A glutamate on a β-strand sits at the centre of this site on an ACT domain-containing protein from Pseudomonadota. Isoleucines, a valine and a tyrosine share its strand, and a helix alongside offers a hydrophobic patch. The binder is a 125-residue nanobody, numbered sequentially and not by an antibody scheme. All structures and outcomes here are computed, and experiments might show something different.

Target sequence: VLLRDLARSGRLARLRVRLKDQPGQLFHVARVFHEQNVNIIEVYHQRVFTTLPAKGLITDIECETRDAAHLDRLMAALVREGYDVSRVELA

Starting nanobody: QVQLVESGGGVVQTGDSLMLSCTVSGHISDDSAMGWFRQTPRKQREFVAAIARANGFAIYGNSVKGRFTVSRDNAKNMVYLRMNSLKPEDTAVYFCAVRLGRDGVSRRASAYDYWGQGTQVTVSS

Structure prediction before any mutation:
């Protein structure tokens, strides 16, 4: 059994978050992760010239949660704070 | 072509502070990140801290959060690790590493492209 198969249960996830073009937005997003007790594993900034809709800064955050319900609460908290967030495939 | 040299290691007492430095030779772009890892002979390499060059965003390992601070000086191509309230469990070889070509921090050692040779920190009880 691969750990990545178990990660599809929500314990390891990559979230794509569109940051506003303002100082401190990544810090604010990280604060939401902290308040939800979610460990950040990696942070990636997407290149501006990809085929994705790249207006503003697009940041992928890989994180570790307890389960899928915990991941859902984190995503809801990010949306509540006004962030465009989606889940993307790991690797 | 990119070389990293750690310095500042040594023998200290429980409760002391120590600051490690890492000098990066060569040009590194704003899309790089710098990491600190540590290793004892019997354990896998443990993530300590990482900082993004461009925006200064940092993440910390759970065992050091609140005690260690990572910082960088982009003009000097240096990264620092300030270690406060040192414990015997912090005894390890500390490695500096740089991640190129993918902007952002990571706690995974496999994400880092170049590594220093390490500096020993020993914390006596």
């Amino acid at each position: 059994v691969l750990l990545r198969d178990l990660a599809r249960s929500g314990r390891l996830a990559r979230l794509r978050v569109r940051l506003k073009d303002q100082p401190g937005q990544l810090f604010h997003v990280a604060r939401v992760f902290h308040e939800q007790n979610v460990n950040i594993i990696e942070v990636y900034h997407q290149r501006v010239f990809t085929t994705l809709p790249a207006k503003g800064l697009i940041t992928d955050i890989e994180c570790e949660t307890r389960d899928a319900a915990h991941l859902d609460r984190l995503m809801a908290a990010l949306v509540r704070e006004g962030y465009d967030v989606s889940r993307v495939e790991l690797a | 072509q990119v070389q990293l040299v750690e310095s500042g290691g040594g023998v200290v007492q429980t409760g002391d502070s120590l600051m490690l430095s890492c000098t990066v030779s060569g040009h590194i772009s704003d899309d790089s990140a710098m990491g600190w890892f540590r290793q004892t002979p019997r354990k896998q390499r443990e993530f300590v801290a990482a900082i993004a060059r461009a925006n200064g965003f940092a993440i910390y390992g759970n065992s050091v959060k609140g005690r260690f601070t990572v910082s960088r000086d982009n003009a000097k191509n240096m990264v620092y690790l300030r270690m406060n309230s040192l414990k015997p469990e912090d005894t390890a070889v500390y490695f500096c590493a740089v991640r190129l070509g993918r902007d952002g921090v990571s706690r995974r050692a496999s994400a880092y492209d170049y590594w220093g040779q390490g500096t020993q920190v020993t914390v006596s009880s």

That glutamate is target Glu42, met initially by binder Arg99, Ser106 and Arg108. The nanobody's CDR3 loop runs along the strand, with Asp103, Val105 and Arg107 making backbone hydrogen bonds to target His45, Val43 and Ile41, respectively. From CDR2, Phe57 rests against target Leu26, Ala30 and Val43. Each mutant is built on the incumbent, the best design so far, and compared with it.

## Mutant 1

The Gly101Asp variant shows essentially unchanged predicted binding. Neither residue makes a steady contact from this CDR3 position. Elsewhere, Asp31 in CDR1 gains a salt bridge to target Arg47, while binder Asp103 loses its backbone bond to target His45. The starting design stays.

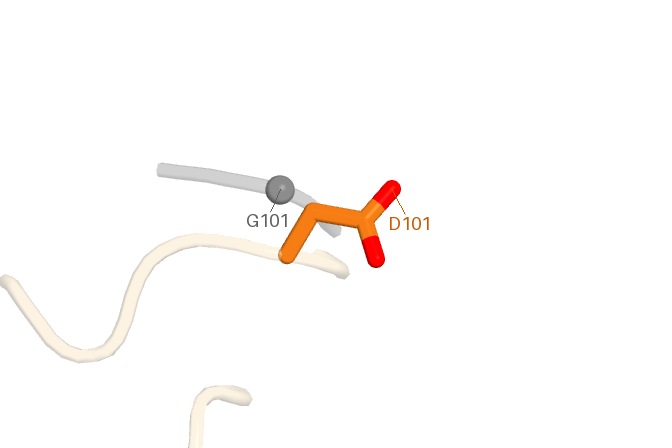
Gly101Asp, with no target residue near enough to draw; close-ups show old side chains in gray, new ones in orange and target residues in blue. These views use one predicted model apiece and draw its polar contacts as dashes; the discussion ignores those that don't recur across predictions.

## Mutant 2

As a result of Arg99Tyr+Val105Pro+Arg108Ile, predicted affinity falls sharply. No reliable pose emerges. The changes remove the arginines paired with target Glu42, and proline lacks the amide hydrogen that strand pairing with target Val43 may need. Either loss could be responsible, and the set is dropped.

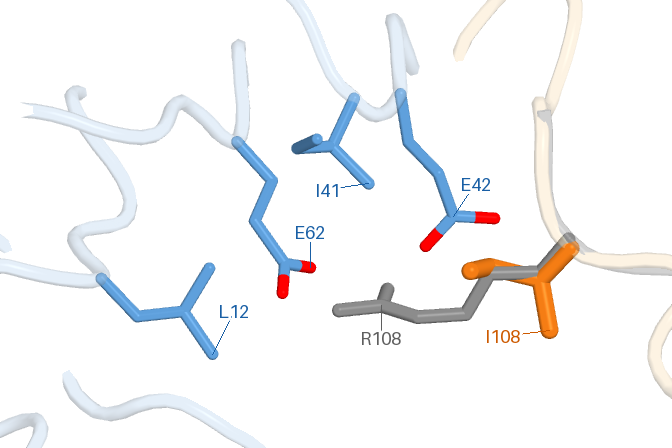
Arg108Ile overlaid on the earlier pose, with target Leu12, Ile41, Glu42 and Glu62.

## Mutant 3

Carrying Gly101Gln, the binder is predicted to be level with the incumbent. Glutamine just grazes target Arg47, binder Asp31 again pairs with that arginine, and binder Arg99 settles against target Glu42. Position 101 seems tolerant but offers little, so glycine stays.

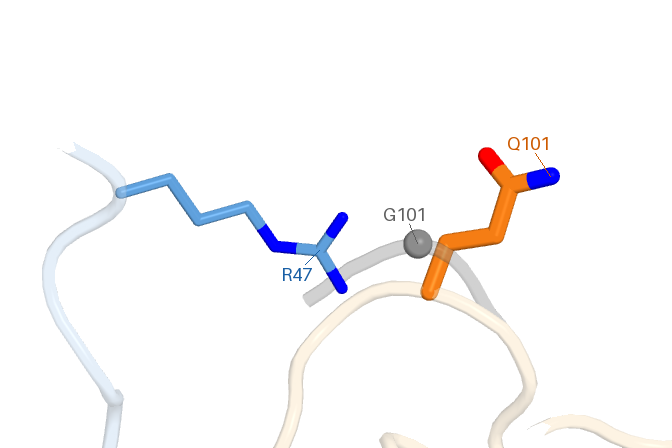
Gly101Gln beside target Arg47.

## Mutant 4

The Phe57Met+Asp103Gln+Arg108His variant shows far poorer predicted binding. The model cannot place it with confidence. Methionine replaces the flat ring on the hydrophobic patch, glutamine alters the residue lying against target His45, and a shorter, mostly neutral histidine is unlikely to reproduce the salt bridges to target Glu42 and Glu62. The effects cannot be separated, and none of the changes is kept.

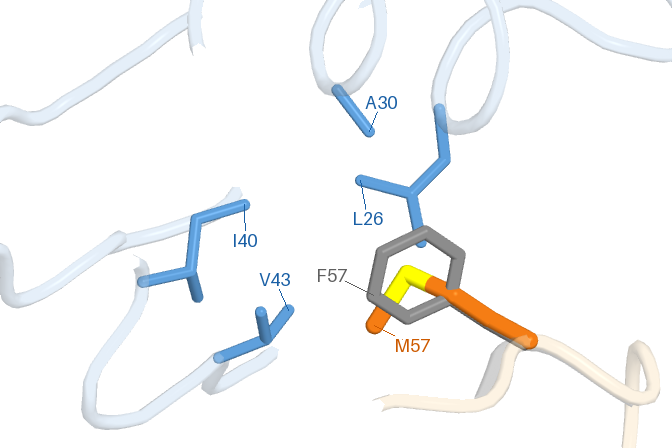
Phe57Met superimposed on the earlier pose, with target Leu26, Ala30, Ile40 and Val43.

## Mutant 5

With Arg99His+Arg107Gln, predicted affinity rises greatly. Gln107 keeps the backbone bond and packing with target Ile41 and adds hydrogen bonds to target Asn39 and the backbone of Ile40. Its amide, both donor and acceptor, plausibly suits this end of the strand better than arginine. His99 gives up the salt bridge to target Glu42 and has no steady partner.

Binder Ile59 now packs against target Ile40, binder Arg108 shifts its packing from target Ile41 to Leu3, and binder Arg102 leaves target Tyr44. The new contacts point toward Gln107, but neither change is tested alone. This mutant becomes the incumbent.

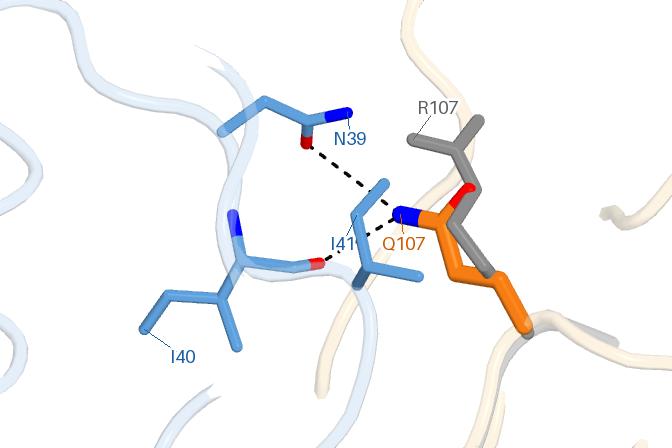
Arg107Gln with target Asn39, Ile40 and Ile41.

## Mutant 6

Carrying Ser106Arg+Arg108Tyr, the binder is predicted to be severely impaired relative to the incumbent. It has no dependable pose. Ser106 had hydrogen-bonded to target Glu42, and Arg108 had paired with Glu42 and Glu62. Moving the positive charge to 106 does not compensate, perhaps because arginine is too large there. Both changes are discarded.

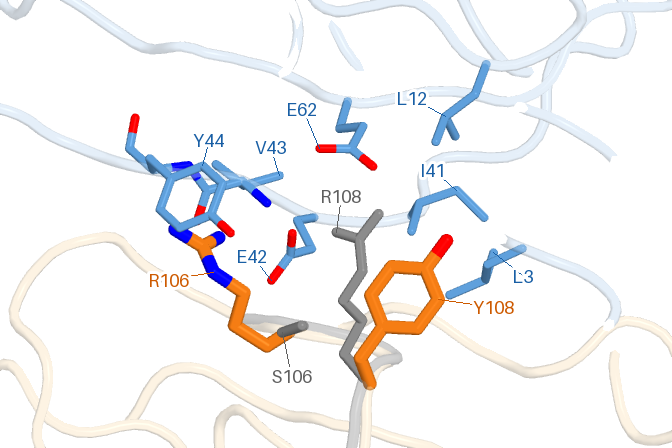
Ser106Arg+Arg108Tyr laid over the earlier pose, with target residues including Glu42, Tyr44 and Glu62.

## Mutant 7

The Ala54Ser variant shows about the same predicted binding. This CDR2 position has no steady target contact with or without the hydroxyl. Binder Asp31 pairs with target Arg47 and binder Arg102 returns to target Tyr44, without a net benefit. The incumbent stands.

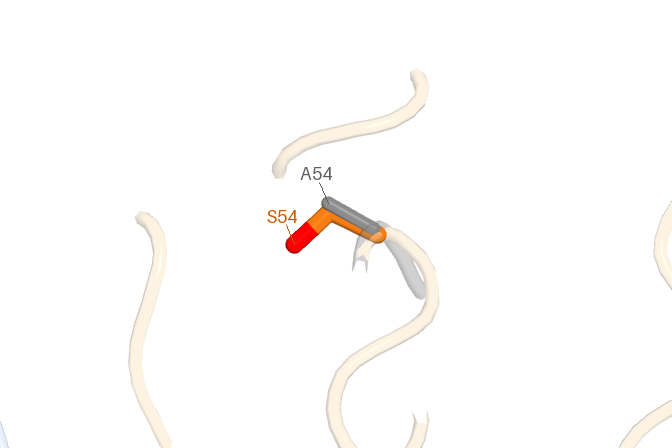
Ala54Ser, with no target residue close enough to show.

## Mutant 8

As a result of Ala111Arg, predicted affinity increases. Alanine made no steady contact, whereas arginine reaches from CDR3 to form a salt bridge with target Glu42. That attraction apparently outweighs its closeness to the like-charged target Arg14. Binder Arg102 also approaches target Arg47, and binder Arg108 loses its packing on target Leu3. The change is carried forward.

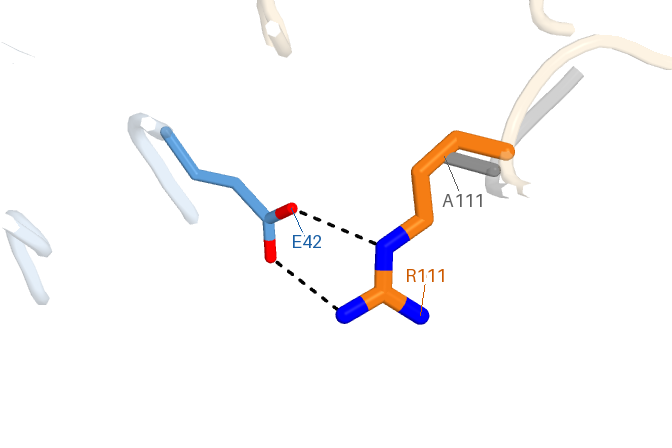
Ala111Arg with target Glu42.

## Mutant 9

Carrying Phe57Ala+Gln107Met, the binder is expected to bind far more weakly than the incumbent. No trustworthy pose is found. Alanine removes the ring that covered target Leu26, Phe27, Ala30 and Val43, and methionine cannot replace the amide's hydrogen bonds near target Asn39 and Ile40. Either could explain the loss, and neither is kept.

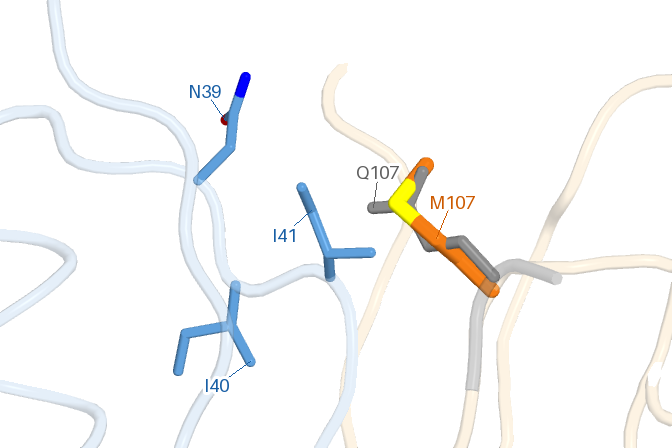
Gln107Met with target Asn39, Ile40 and Ile41.

## Mutant 10

The Ala52Leu+Ala109Leu+Ser110Glu variant shows better predicted binding. None of the original residues had a steady target contact. Leu52 in CDR2 now brushes target His45, while Leu109 and Glu110 in CDR3 still have no partner.

The clearer differences lie elsewhere: binder His99 hydrogen-bonds to and packs against target Tyr44, and binder Arg102 rests on the same ring, clear of target Arg47. The changes may act indirectly by settling the loops, though none can be credited individually. All three enter the incumbent.

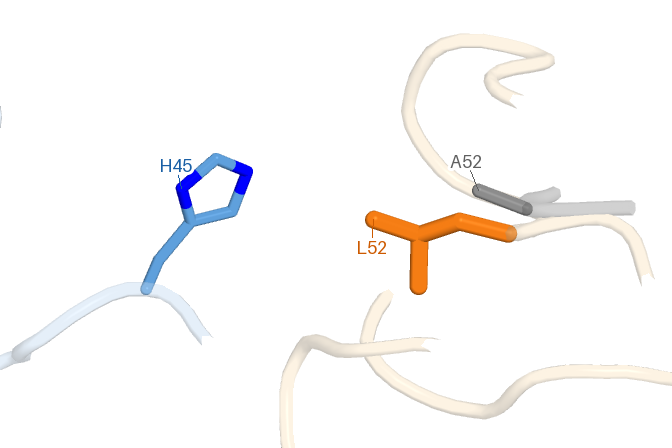
Ala52Leu with target His45.

## Mutant 11

With Ser106Tyr+Arg108Ile, predicted affinity drops steeply. The pose is uncertain. A bulky ring replaces the small serine at target Glu42, and isoleucine offers no charge to Glu42 or Glu62. The retained binder Arg111 is evidently not enough to offset the pair, which is dropped.

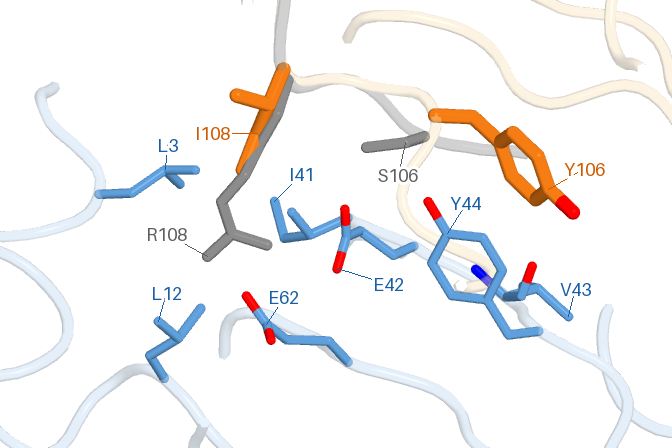
Ser106Tyr+Arg108Ile overlaid on the earlier pose, with target residues including Ile41, Glu42 and Glu62.

## Mutant 12

Carrying Arg102Pro, the binder is predicted to be impaired relative to the incumbent. Arginine lay against target Tyr44, while proline only skims Tyr44 and Arg47. Lost packing is a likely cause, and proline may also constrain the loop next to binder Asp103. Arginine stays.

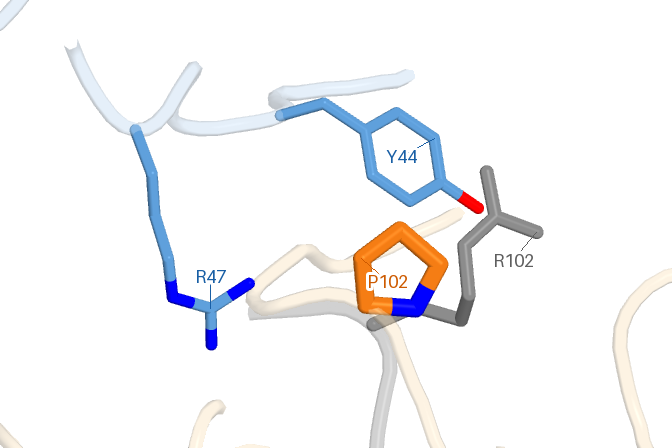
Arg102Pro with target Tyr44 and Arg47.

## Mutant 13

The Asn55Asp+Arg111Ala variant shows much poorer predicted binding. It cannot be placed reliably. Asn55 in CDR2 lightly touched target Leu26, Phe27 and His45, so aspartate would bring a charge to a largely hydrophobic surface. Ala111 forfeits the salt bridge to target Glu42. Earlier designs held a pose with that alanine, which suggests that Asp55 contributes to the damage. The incumbent is retained.

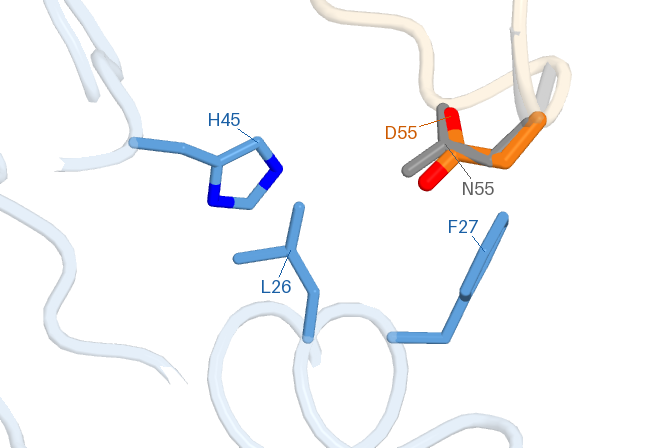
Asn55Asp superimposed on the earlier pose, with target Leu26, Phe27 and His45.

## Mutant 14

As a result of Phe57Tyr+Arg108Gly+Arg111Lys, predicted affinity decreases drastically. No convincing pose remains. Tyrosine adds a hydroxyl at the hydrophobic patch, and glycine removes the side chain paired with target Glu42 and Glu62. Lysine keeps the charge at 111 with less reach. The two conservative changes cannot be judged in this company, and all three are dropped.

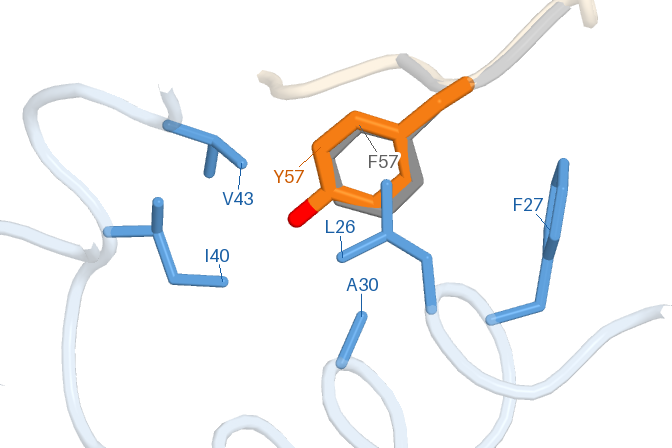
Phe57Tyr laid over the earlier pose, with target Leu26, Phe27, Ala30, Ile40 and Val43.

## Mutant 15

Carrying Gly104Asp+Gln107Asp, the binder is modelled as far weaker than the incumbent. Its placement is unresolved. Gly104 sat lightly against target Val43 and Tyr44, where a side chain might disturb the strand pairing. Asp107 is shorter than glutamine and lacks a side-chain donor for the target Ile40 backbone. Both also add negative charge to a loop facing target Glu42. Neither is kept.

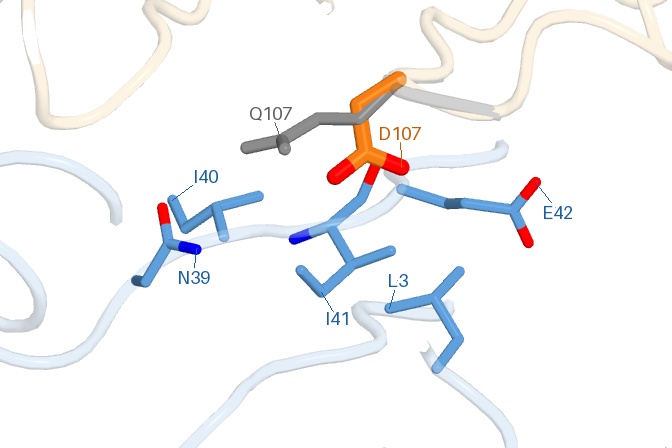
Gln107Asp overlaid on the earlier pose, with target residues including Asn39, Ile40, Ile41 and Glu42.

## Mutant 16

The Arg102Lys variant shows practically unchanged predicted binding. Lysine packs against target Tyr44 as arginine did. Taken with the proline result, this suggests that a long, flexible side chain serves here and that the guanidinium group is dispensable. The incumbent keeps arginine.

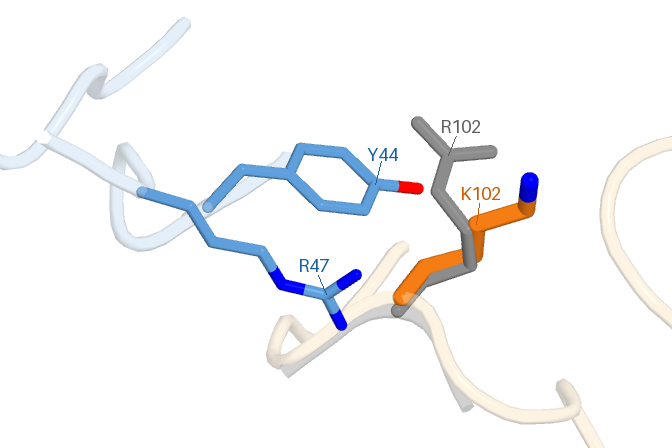
Arg102Lys with target Tyr44 and Arg47.

## Mutant 17

With Gly56His+Phe57Leu+Ser106Glu, predicted affinity falls heavily. The model finds no credible pose. Histidine adds bulk where glycine grazed target Phe27, leucine offers the helix less surface than phenylalanine, and glutamate puts a like charge where serine hydrogen-bonded to target Glu42. Any of these could contribute, and the set is discarded.

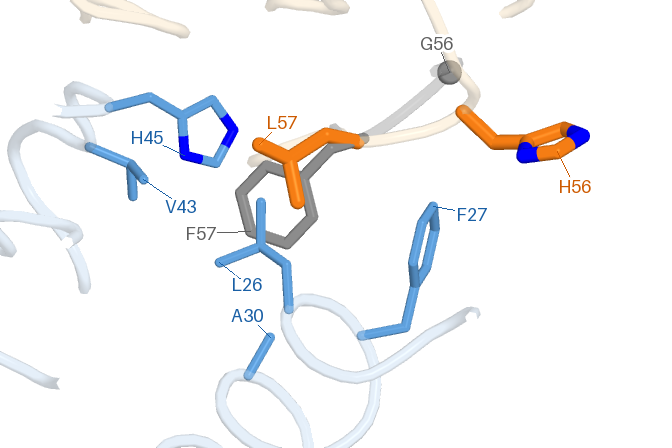
Gly56His+Phe57Leu superimposed on the earlier pose, with target Leu26, Phe27, Ala30, Val43 and His45.

## Mutant 18

Carrying Asn55Phe+Phe57Val, the binder is predicted to be greatly impaired relative to the incumbent. Phe55 packs against target Leu26 and His45, which asparagine only brushed. Val57 retains target Leu26 and Phe27 but no longer reaches Ala30 or Val43, and binder His99 loses its hold on target Tyr44. A ring at 55 apparently cannot substitute for one at 57 spanning helix and strand. The incumbent stays.

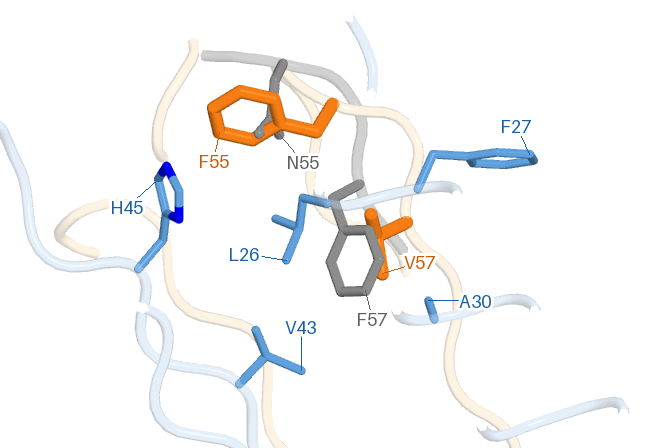
Asn55Phe+Phe57Val with target Leu26, Phe27, Ala30, Val43 and His45.

## Mutant 19

The Asp31Pro+Arg102Trp+Asp103Ser variant shows poorer predicted binding. Pro31 loses the salt bridge to target Arg47, Trp102 makes only glancing contact with target Tyr44, and binder His99 also lets go of that ring. Ser103 preserves the backbone bond and packing with target His45. The loss therefore more plausibly arises around Tyr44 or Arg47, and the changes are not kept.

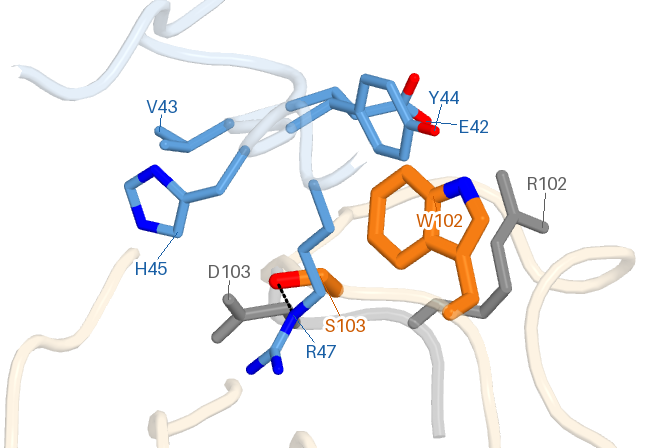
Arg102Trp+Asp103Ser with target Glu42, Val43, Tyr44, His45 and Arg47.

## The resulting design

The best design overall is mutant 10, carrying Ala52Leu+Arg99His+Arg107Gln+Ala109Leu+Ser110Glu+Ala111Arg. It is predicted to bind far better than the starting nanobody, through a confidently modelled interface.

Final nanobody: QVQLVESGGGVVQTGDSLMLSCTVSGHISDDSAMGWFRQTPRKQREFVAAILRANGFAIYGNSVKGRFTVSRDNAKNMVYLRMNSLKPEDTAVYFCAVHLGRDGVSQRLERYDYWGQGTQVTVSS

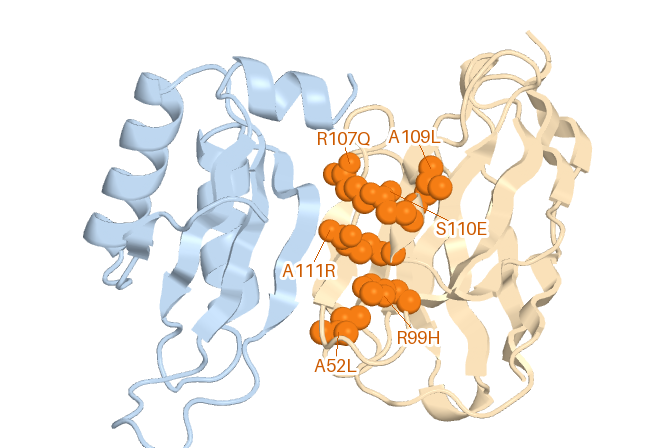
The whole final complex, with the target in pale blue, the binder in pale orange and side chains that differ from the start as orange spheres.

## What the predictions favor

The predictions favor a CDR3 whose backbone at 103, 105 and 107 pairs with target His45, Val43 and Ile41. Around target Glu42 they favor a small hydrogen-bonding serine at binder 106 and arginines at 108 and 111, with Arg108 also reaching target Glu62. Binder Gln107 supplies an amide for target Asn39 and the Ile40 backbone.

Target Tyr44 is best served by binder His99 and a long arginine or lysine at 102. The hydrophobic patch suits binder Phe57, bridging helix and strand, with Ile59 against target Ile40. Binder Asp31 pairs with target Arg47, although gaining that contact never coincides with a predicted improvement in the mutants where it newly appears. Binder positions 54 and 101 tolerate the polar changes tried.

Every mutant replacing binder Phe57, Ser106 or Arg108 is predicted to bind far worse, though always with other changes present. The predictions also argue against proline at 102 and, less cleanly because these too come in combinations, against proline at 105, tryptophan at 102, and acidic residues at 55 or within the strand-pairing stretch from 104 to 107.